The target is (R)-2-hydroxyglutarate dehydrogenase (hgdH) from Acidaminococcus fermentans.

Target sequence: MKVLCYGVRDVELPIFEACNKEFGYDIKCVPDYLNTKETAEMAAGFDAVILRGNCFANKQNLDIYKKLGVKYILTRTAGTDHIDKEYAKELGFPMAFVPRYSPNAIAELAVTQAMMLLRHTAYTTSRTAKKNFKVDAFMFSKEVRNCTVGVVGLGRIGRVAAQIFHGMGATVIGEDVFEIKGIEDYCTQVSLDEVLEKSDIITIHAPYIKENGAVVTRDFLKKMKDGAILVNCARGQLVDTEAVIEAVESGKLGGYGCDVLDGEASVFGKDLEGQKLENPLFEKLVDLYPRVLITPHLGSYTDEAVKNMVEVSYQNLKDLAETGDCPNKIK

Starting nanobody, numbered sequentially along the chain: QLQLVESGGGLVQPGGSLRLSCAASGFTFSSYAMAWVRQPHGKGLEYIATISWSGSTTYYSDSVKGRFTISRDNAKNTLYLQMNSLKPEDTAMYYCARTIYVDSGKTYDYKGQGTQVTVSS

Structure prediction before any mutation:
């Protein structure tokens, strides 16, 4: 079976090859994303594709895949909104995804950004990189054990973040639309208003639900403690970017960290050094460094996350090809 | 056995009000987010509103924002929908639903039998 894998980075190649030893697929990995007619045509002679979130299986590209004889569409992502699922079903494509790969990877990045903002390490190390070792008042920090950390969203990732902050000695509170059992040892589940009122640090781990819109709005920020830290490593659409910029500029937020941006495809993955960014909100966010920290969607860019994404995708393909079904089939 | 029993529907004039109730049994009601959905005759299900387990967070579809209010009383295992400024477009079968998260988002794993709301002069 011939498999075309999109959006593969050089450091991921050994993982794709090692995972394939148990499956024996004829794999081709390309750095390109499925985003144009030309990149869709790369699938000529392939039986299956493995997509990423910046791959767009829209009607045009699905028509091309049908014409080329592509049979299976896999995505090594938890999100599936980049696939026109209804049209793919009409064309008869079986599809599968990776619902979970490493909650630890994403939680760890969120904790890292929060701690960098709390302890001013981006500010401090940027100065020492220029040989300035003077200590100033902006380096004075609150210890995390004296902080309340609010976790918005208590799914698998949010619970890992709560456990890590608890292990560091913080008071941890959290909110979810469901009552979450079994967290009492490391997290007190409270209302969203209580998270907003009490937290020195808030980390967002909620899913994006289109009908609900952004979670972090001007009203959300208004209710936060003055000088609090906010971190979003979940989905860019959860946050009103303009509202966050205003809150950092006014001092309402002491710091903002993110691994995602609404519209991030225009900048993430590109070298734009020395250039003005087309999106003026992203230009402003970059200008707010080191009070704003941006990592370019690195949450799943770890050894364990990539290994799990690839293994589950290969297994999904095997299951679909052998039985017509799999546990991770997209409905 | 899990049950969701809706009541409070009926015939009402445009601009009128109704209050729907949903009695829940057979599960720990206070642990679940709950929703109201509706089905106009001959059409699919339409999302109306969601409320968190504690009642502290609510969401509304654009078609009902400002007119409908979802609430719950966890001591009575009851979900409510206050419907004001009713329009003929609100005519539908209204269902109480229990929500769950799945890997692709959120969905409803149980829905009651429904209560009919008819808005007509």

Every structure and binding effect described here is computed rather than measured.

## Step 1

The starting nanobody has no reliable pose on the target, so its contacts are unknown. Do A33G, W53Y and T99L, one in each binding loop (CDR1, CDR2 and CDR3), damage predicted binding?

They don't; it stays equally poor. The variant finds no convincing placement either, and the starting design remains the current lead.

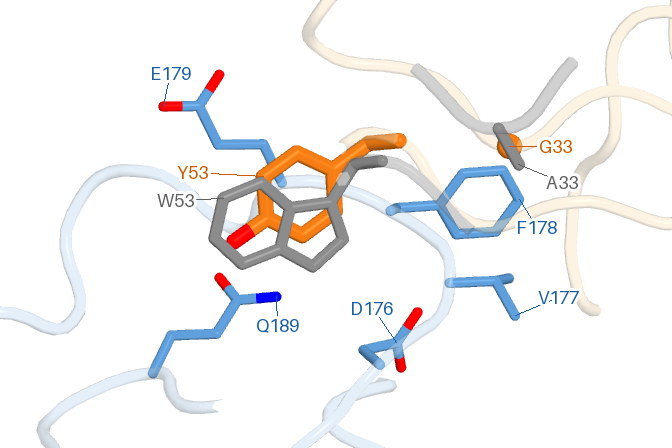
W53Y and A33G near target V177, F178 and E179, with old side chains gray, new ones orange and target residues blue. Here and below, any dashes link polar atoms that lie close in one sampled model; a bond that most other predictions lack is treated as absent in the text.

## Step 2

What verdict would you give W53Y with the CDR3 mutations Y101W and K106R, all at positions without known contacts?

Neutral; predicted binding is flat. These swaps preserve aromatic character and charge, and the pose stays unresolved. None is kept.

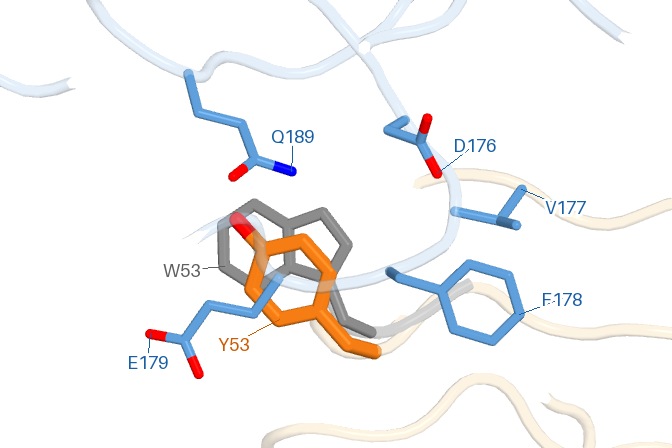
W53Y beside target V177, F178, E179 and Q189.

## Step 3

W53Y, S56D and T57K shrink a ring and add opposite charges in CDR2, which has no established partners. Does this variant retain, exceed or fall short of the current lead's predicted binding?

It retains the same poor level. No trustworthy interface emerges, and the mutations are dropped.

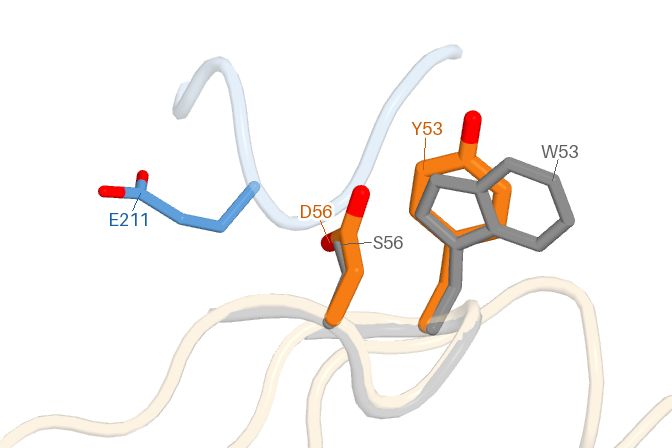
W53Y and S56D near target E211, with the old binder laid onto the new pose.

## Step 4

S30K adds a positive charge to CDR1, and Y101H puts a smaller ring in CDR3. Neither old residue has assignable contacts. Does predicted binding suffer?

It doesn't; it is as weak as before. The placement is still uncertain, and the starting design stays.

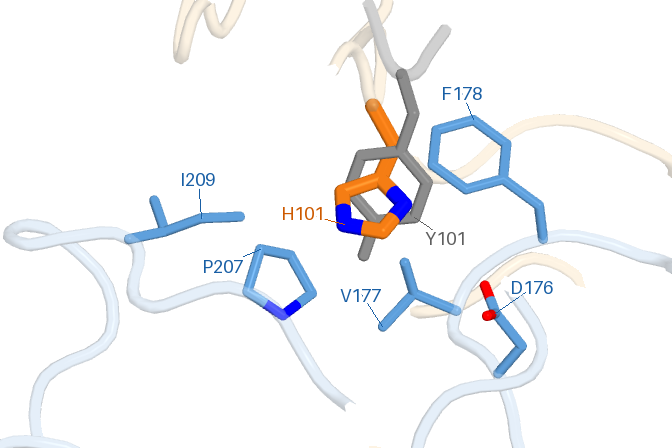
Y101H near target D176, F178 and P207.

## Step 5

How would you judge W53Y and K106R as a pair, with no dependable contacts to go on?

Neutral; predicted binding remains poor and the pose unsettled. This variant nevertheless becomes the current lead, so Y53 and R106 carry forward without a demonstrated benefit.

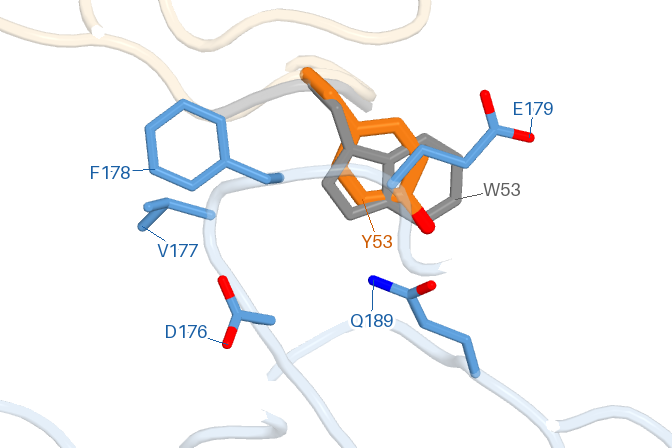
W53Y alongside target V177, F178, E179 and Q189.

## Step 6

T99D puts an acid near the base of CDR3, replacing a threonine whose partners are unknown. Does the variant match, exceed or trail the current lead?

It matches its poor predicted binding. There is no credible pose in which to interpret the charge, and T99 stays.

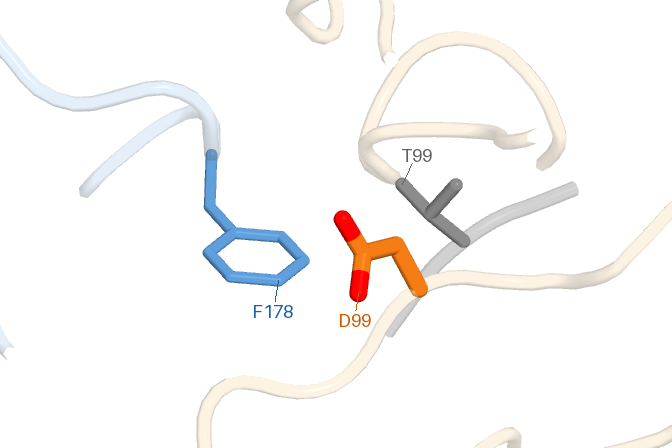
T99D near target F178.

## Step 7

S56Q lengthens a polar CDR2 side chain, and R106K restores the original lysine. Neither position has defined contacts. Is predicted binding harmed?

It isn't; it holds at the same low level. The nanobody still lacks a clear site, and neither mutation is adopted.

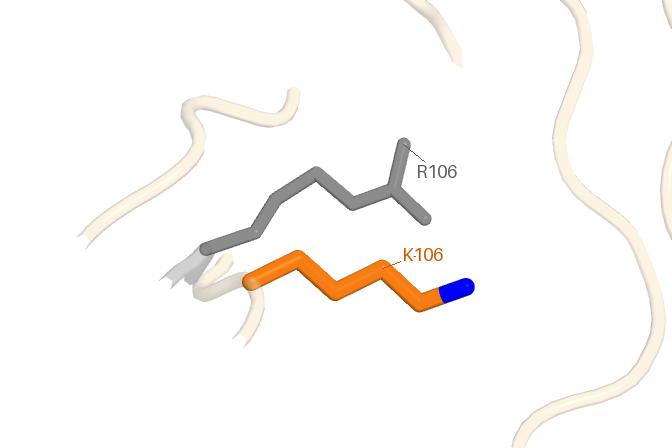
R106K, with the old binder laid onto the new pose and no target residue close enough to draw.

## Step 8

S30K and S31T alter CDR1, while R106L trades a CDR3 charge for a hydrophobic side chain. The old residues have no reliable contacts. What is your verdict?

Favourable; predicted binding rises sharply, and this becomes the current lead. A defined pose appears, with binder L106 against target loop residues F178 and I209. Binder T31 rests against target E179, their backbones sharing a hydrogen bond, while K30 has no consistent partner. Leucine plausibly suits the nonpolar patch better than arginine or lysine, although this step does not isolate its contribution.

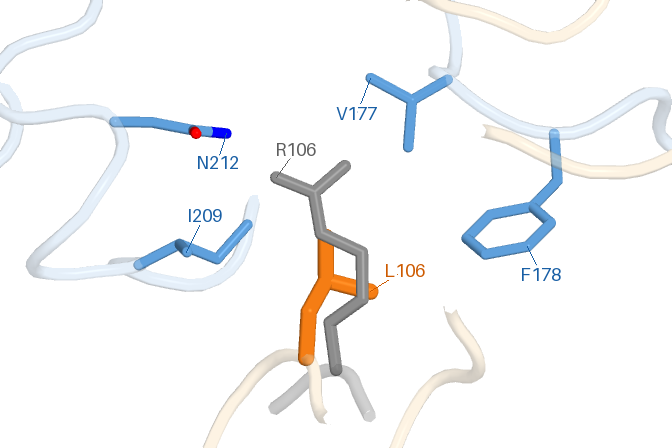
R106L among target V177, F178, I209 and N212.

## Step 9

Binder T31 bonds to target E179, Y32 grazes target F178, and D103 leans on target F97. Flanking CDR2, T50 hydrogen-bonds to target helix residue N212, which binder Y59 also touches. Does a variant with T31H, Y32F, T50H, Y59R and D103E retain, exceed or fall short of the current lead's predicted binding?

It falls far short and is discarded. The defined pose disappears. Histidine at 50 and arginine at 59 may disturb the fit around target N212, but any of the mutations could contribute.

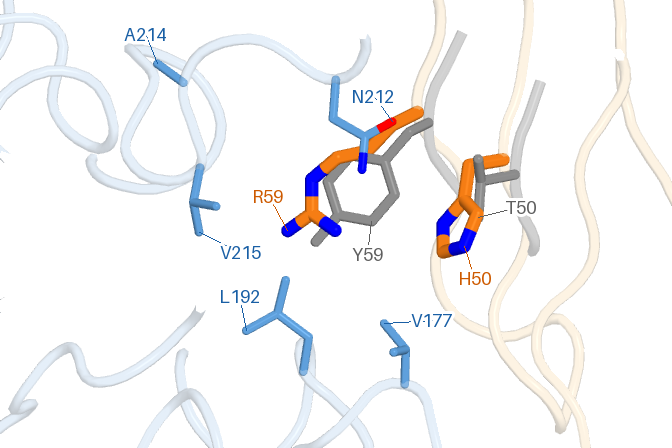
Y59R and T50H near target V177, L192, N212 and V215.

## Step 10

Binder K30 has no steady partner, T31 holds the backbone of target E179, and L106 lies against target F178 and I209. Do K30S, T31S and L106Y damage predicted binding?

They don't; it is about the same, and the current lead stands. Binder S30 brushes target E179, while S31 keeps the backbone bond and adds another hydrogen bond to that glutamate. Binder Y106 keeps leucine's partners and also reaches target V177 and P207. The extra contacts bring no net gain, perhaps because benefits and costs cancel.

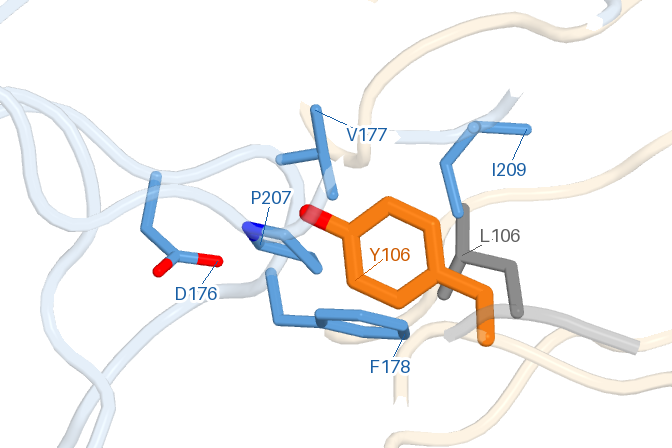
L106Y among target V177, F178, P207 and I209.

## Step 11

Binder A33 nestles against target V177 and F178, and Y101 hydrogen-bonds to target D176 while touching F178 and P207. Binder T31 and T50 bond to target E179 and N212 respectively, and K30 is unengaged. What verdict do K30R, T31R, A33L, T50N and Y101T earn?

Unfavourable; predicted binding drops steeply, and all are rejected. No reliable pose survives. Leucine may crowd the space alanine fits, and threonine probably cannot match tyrosine's reach, but these effects cannot be separated from the others.

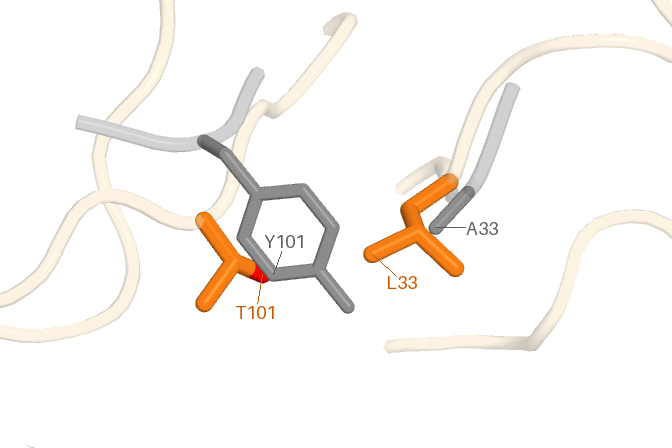
Y101T and A33L, with the old binder laid onto the new pose and no target residue within drawing range.

## Step 12

Binder K30 and framework residue S61 make no lasting target contact, while T31 pairs with target E179. With K30S, T31S and S61R, does predicted binding equal, surpass or fall below the current lead's?

It falls far below, so nothing carries forward. The pose becomes uncertain. Both serines are tolerated in step 10, which casts suspicion on S61R, though the backgrounds differ at 106. The contacts do not explain the loss.

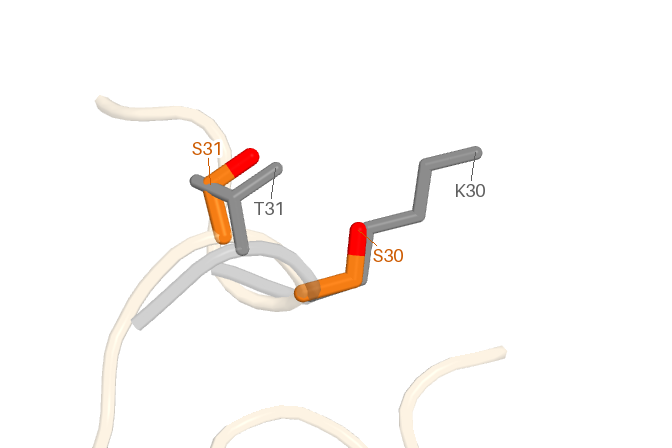
T31S and K30S, with the old binder laid onto the new pose and no target residue near enough to show.

## Step 13

Binder T57 only skims target E175 and L192, Y59 meets target N212, and T31 bonds to target E179. Binder K30 and V102 lack steady partners. Do K30S, T31S, T57R, Y59F and V102E hurt predicted binding?

They don't; it improves, and the variant becomes the current lead. Binder R57 lies against target E175 and L192, forming a salt bridge with E175. Binder F59 touches target V177 as well as N212. The serines engage target E179 as in step 10, and binder E102 finds no stable contact. Arginine's reach and complementary charge offer a likely reason, perhaps helped by phenylalanine's nonpolar contact, but neither is tested alone.

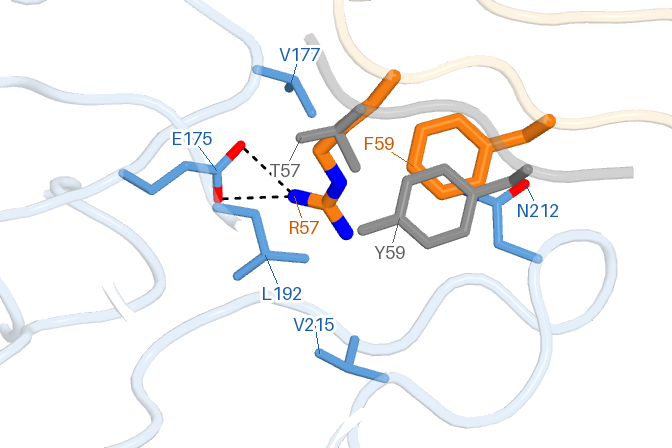
T57R and Y59F with target E175, V177, L192 and N212.

## Step 14

Binder L106 sits against target F178 and I209. What verdict would you give L106Y by itself?

Unfavourable; predicted binding goes down sharply, and leucine stays. Tyrosine again adds target V177 and P207, and binder D103 gains a salt bridge with target R156. However, binder Y32 loses its packing against target F178, and binder A33 and Y53 lose theirs against target V177. The larger ring may nudge the neighbouring loops out of position. Since Y106 is tolerated in step 10, its cost appears to depend on the surrounding sequence.

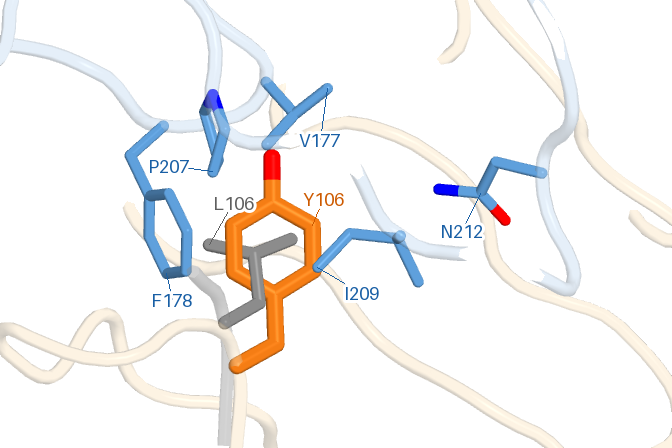
L106Y beside target V177, F178, P207 and I209.

## What the predictions favour

The best design comes from step 13. It carries W53Y, T57R, Y59F, V102E and K106L relative to the start and is predicted to bind far better, with a moderately confident interface.

Final sequence: QLQLVESGGGLVQPGGSLRLSCAASGFTFSSYAMAWVRQPHGKGLEYIATISYSGSRTFYSDSVKGRFTISRDNAKNTLYLQMNSLKPEDTAMYYCARTIYEDSGLTYDYKGQGTQVTVSS

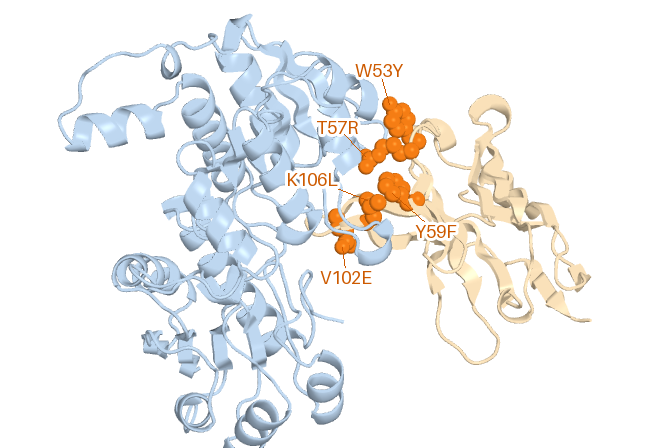
The final complex, with the target pale blue, the binder pale orange and side chains that differ from the start as orange spheres.

The predictions favour a binder that surrounds the target loop from D176 to E179. Small residues at binder 33 and 52 and aromatic rings at 32, 53, 59 and 101 cover target V177 and F178, while leucine at 106 spans target F178 and I209. Hydrogen bonds join the backbones of binder S31 and Y53 to those of target E179 and V177, and link binder Y101 to target D176.

Around this core, the favoured design matches charges, pairing binder R57 with target E175 and binder D103 with target R100. Binder Y47 and F59 rest against target helix residues E211 and N212.

The predictions argue against tyrosine at 106 in this final setting, despite its extra contacts. More tentatively, since these mutations appear only in groups, they discourage enlarging binder A33, removing the ring at 101, replacing T50, or placing arginine at 59 or 61.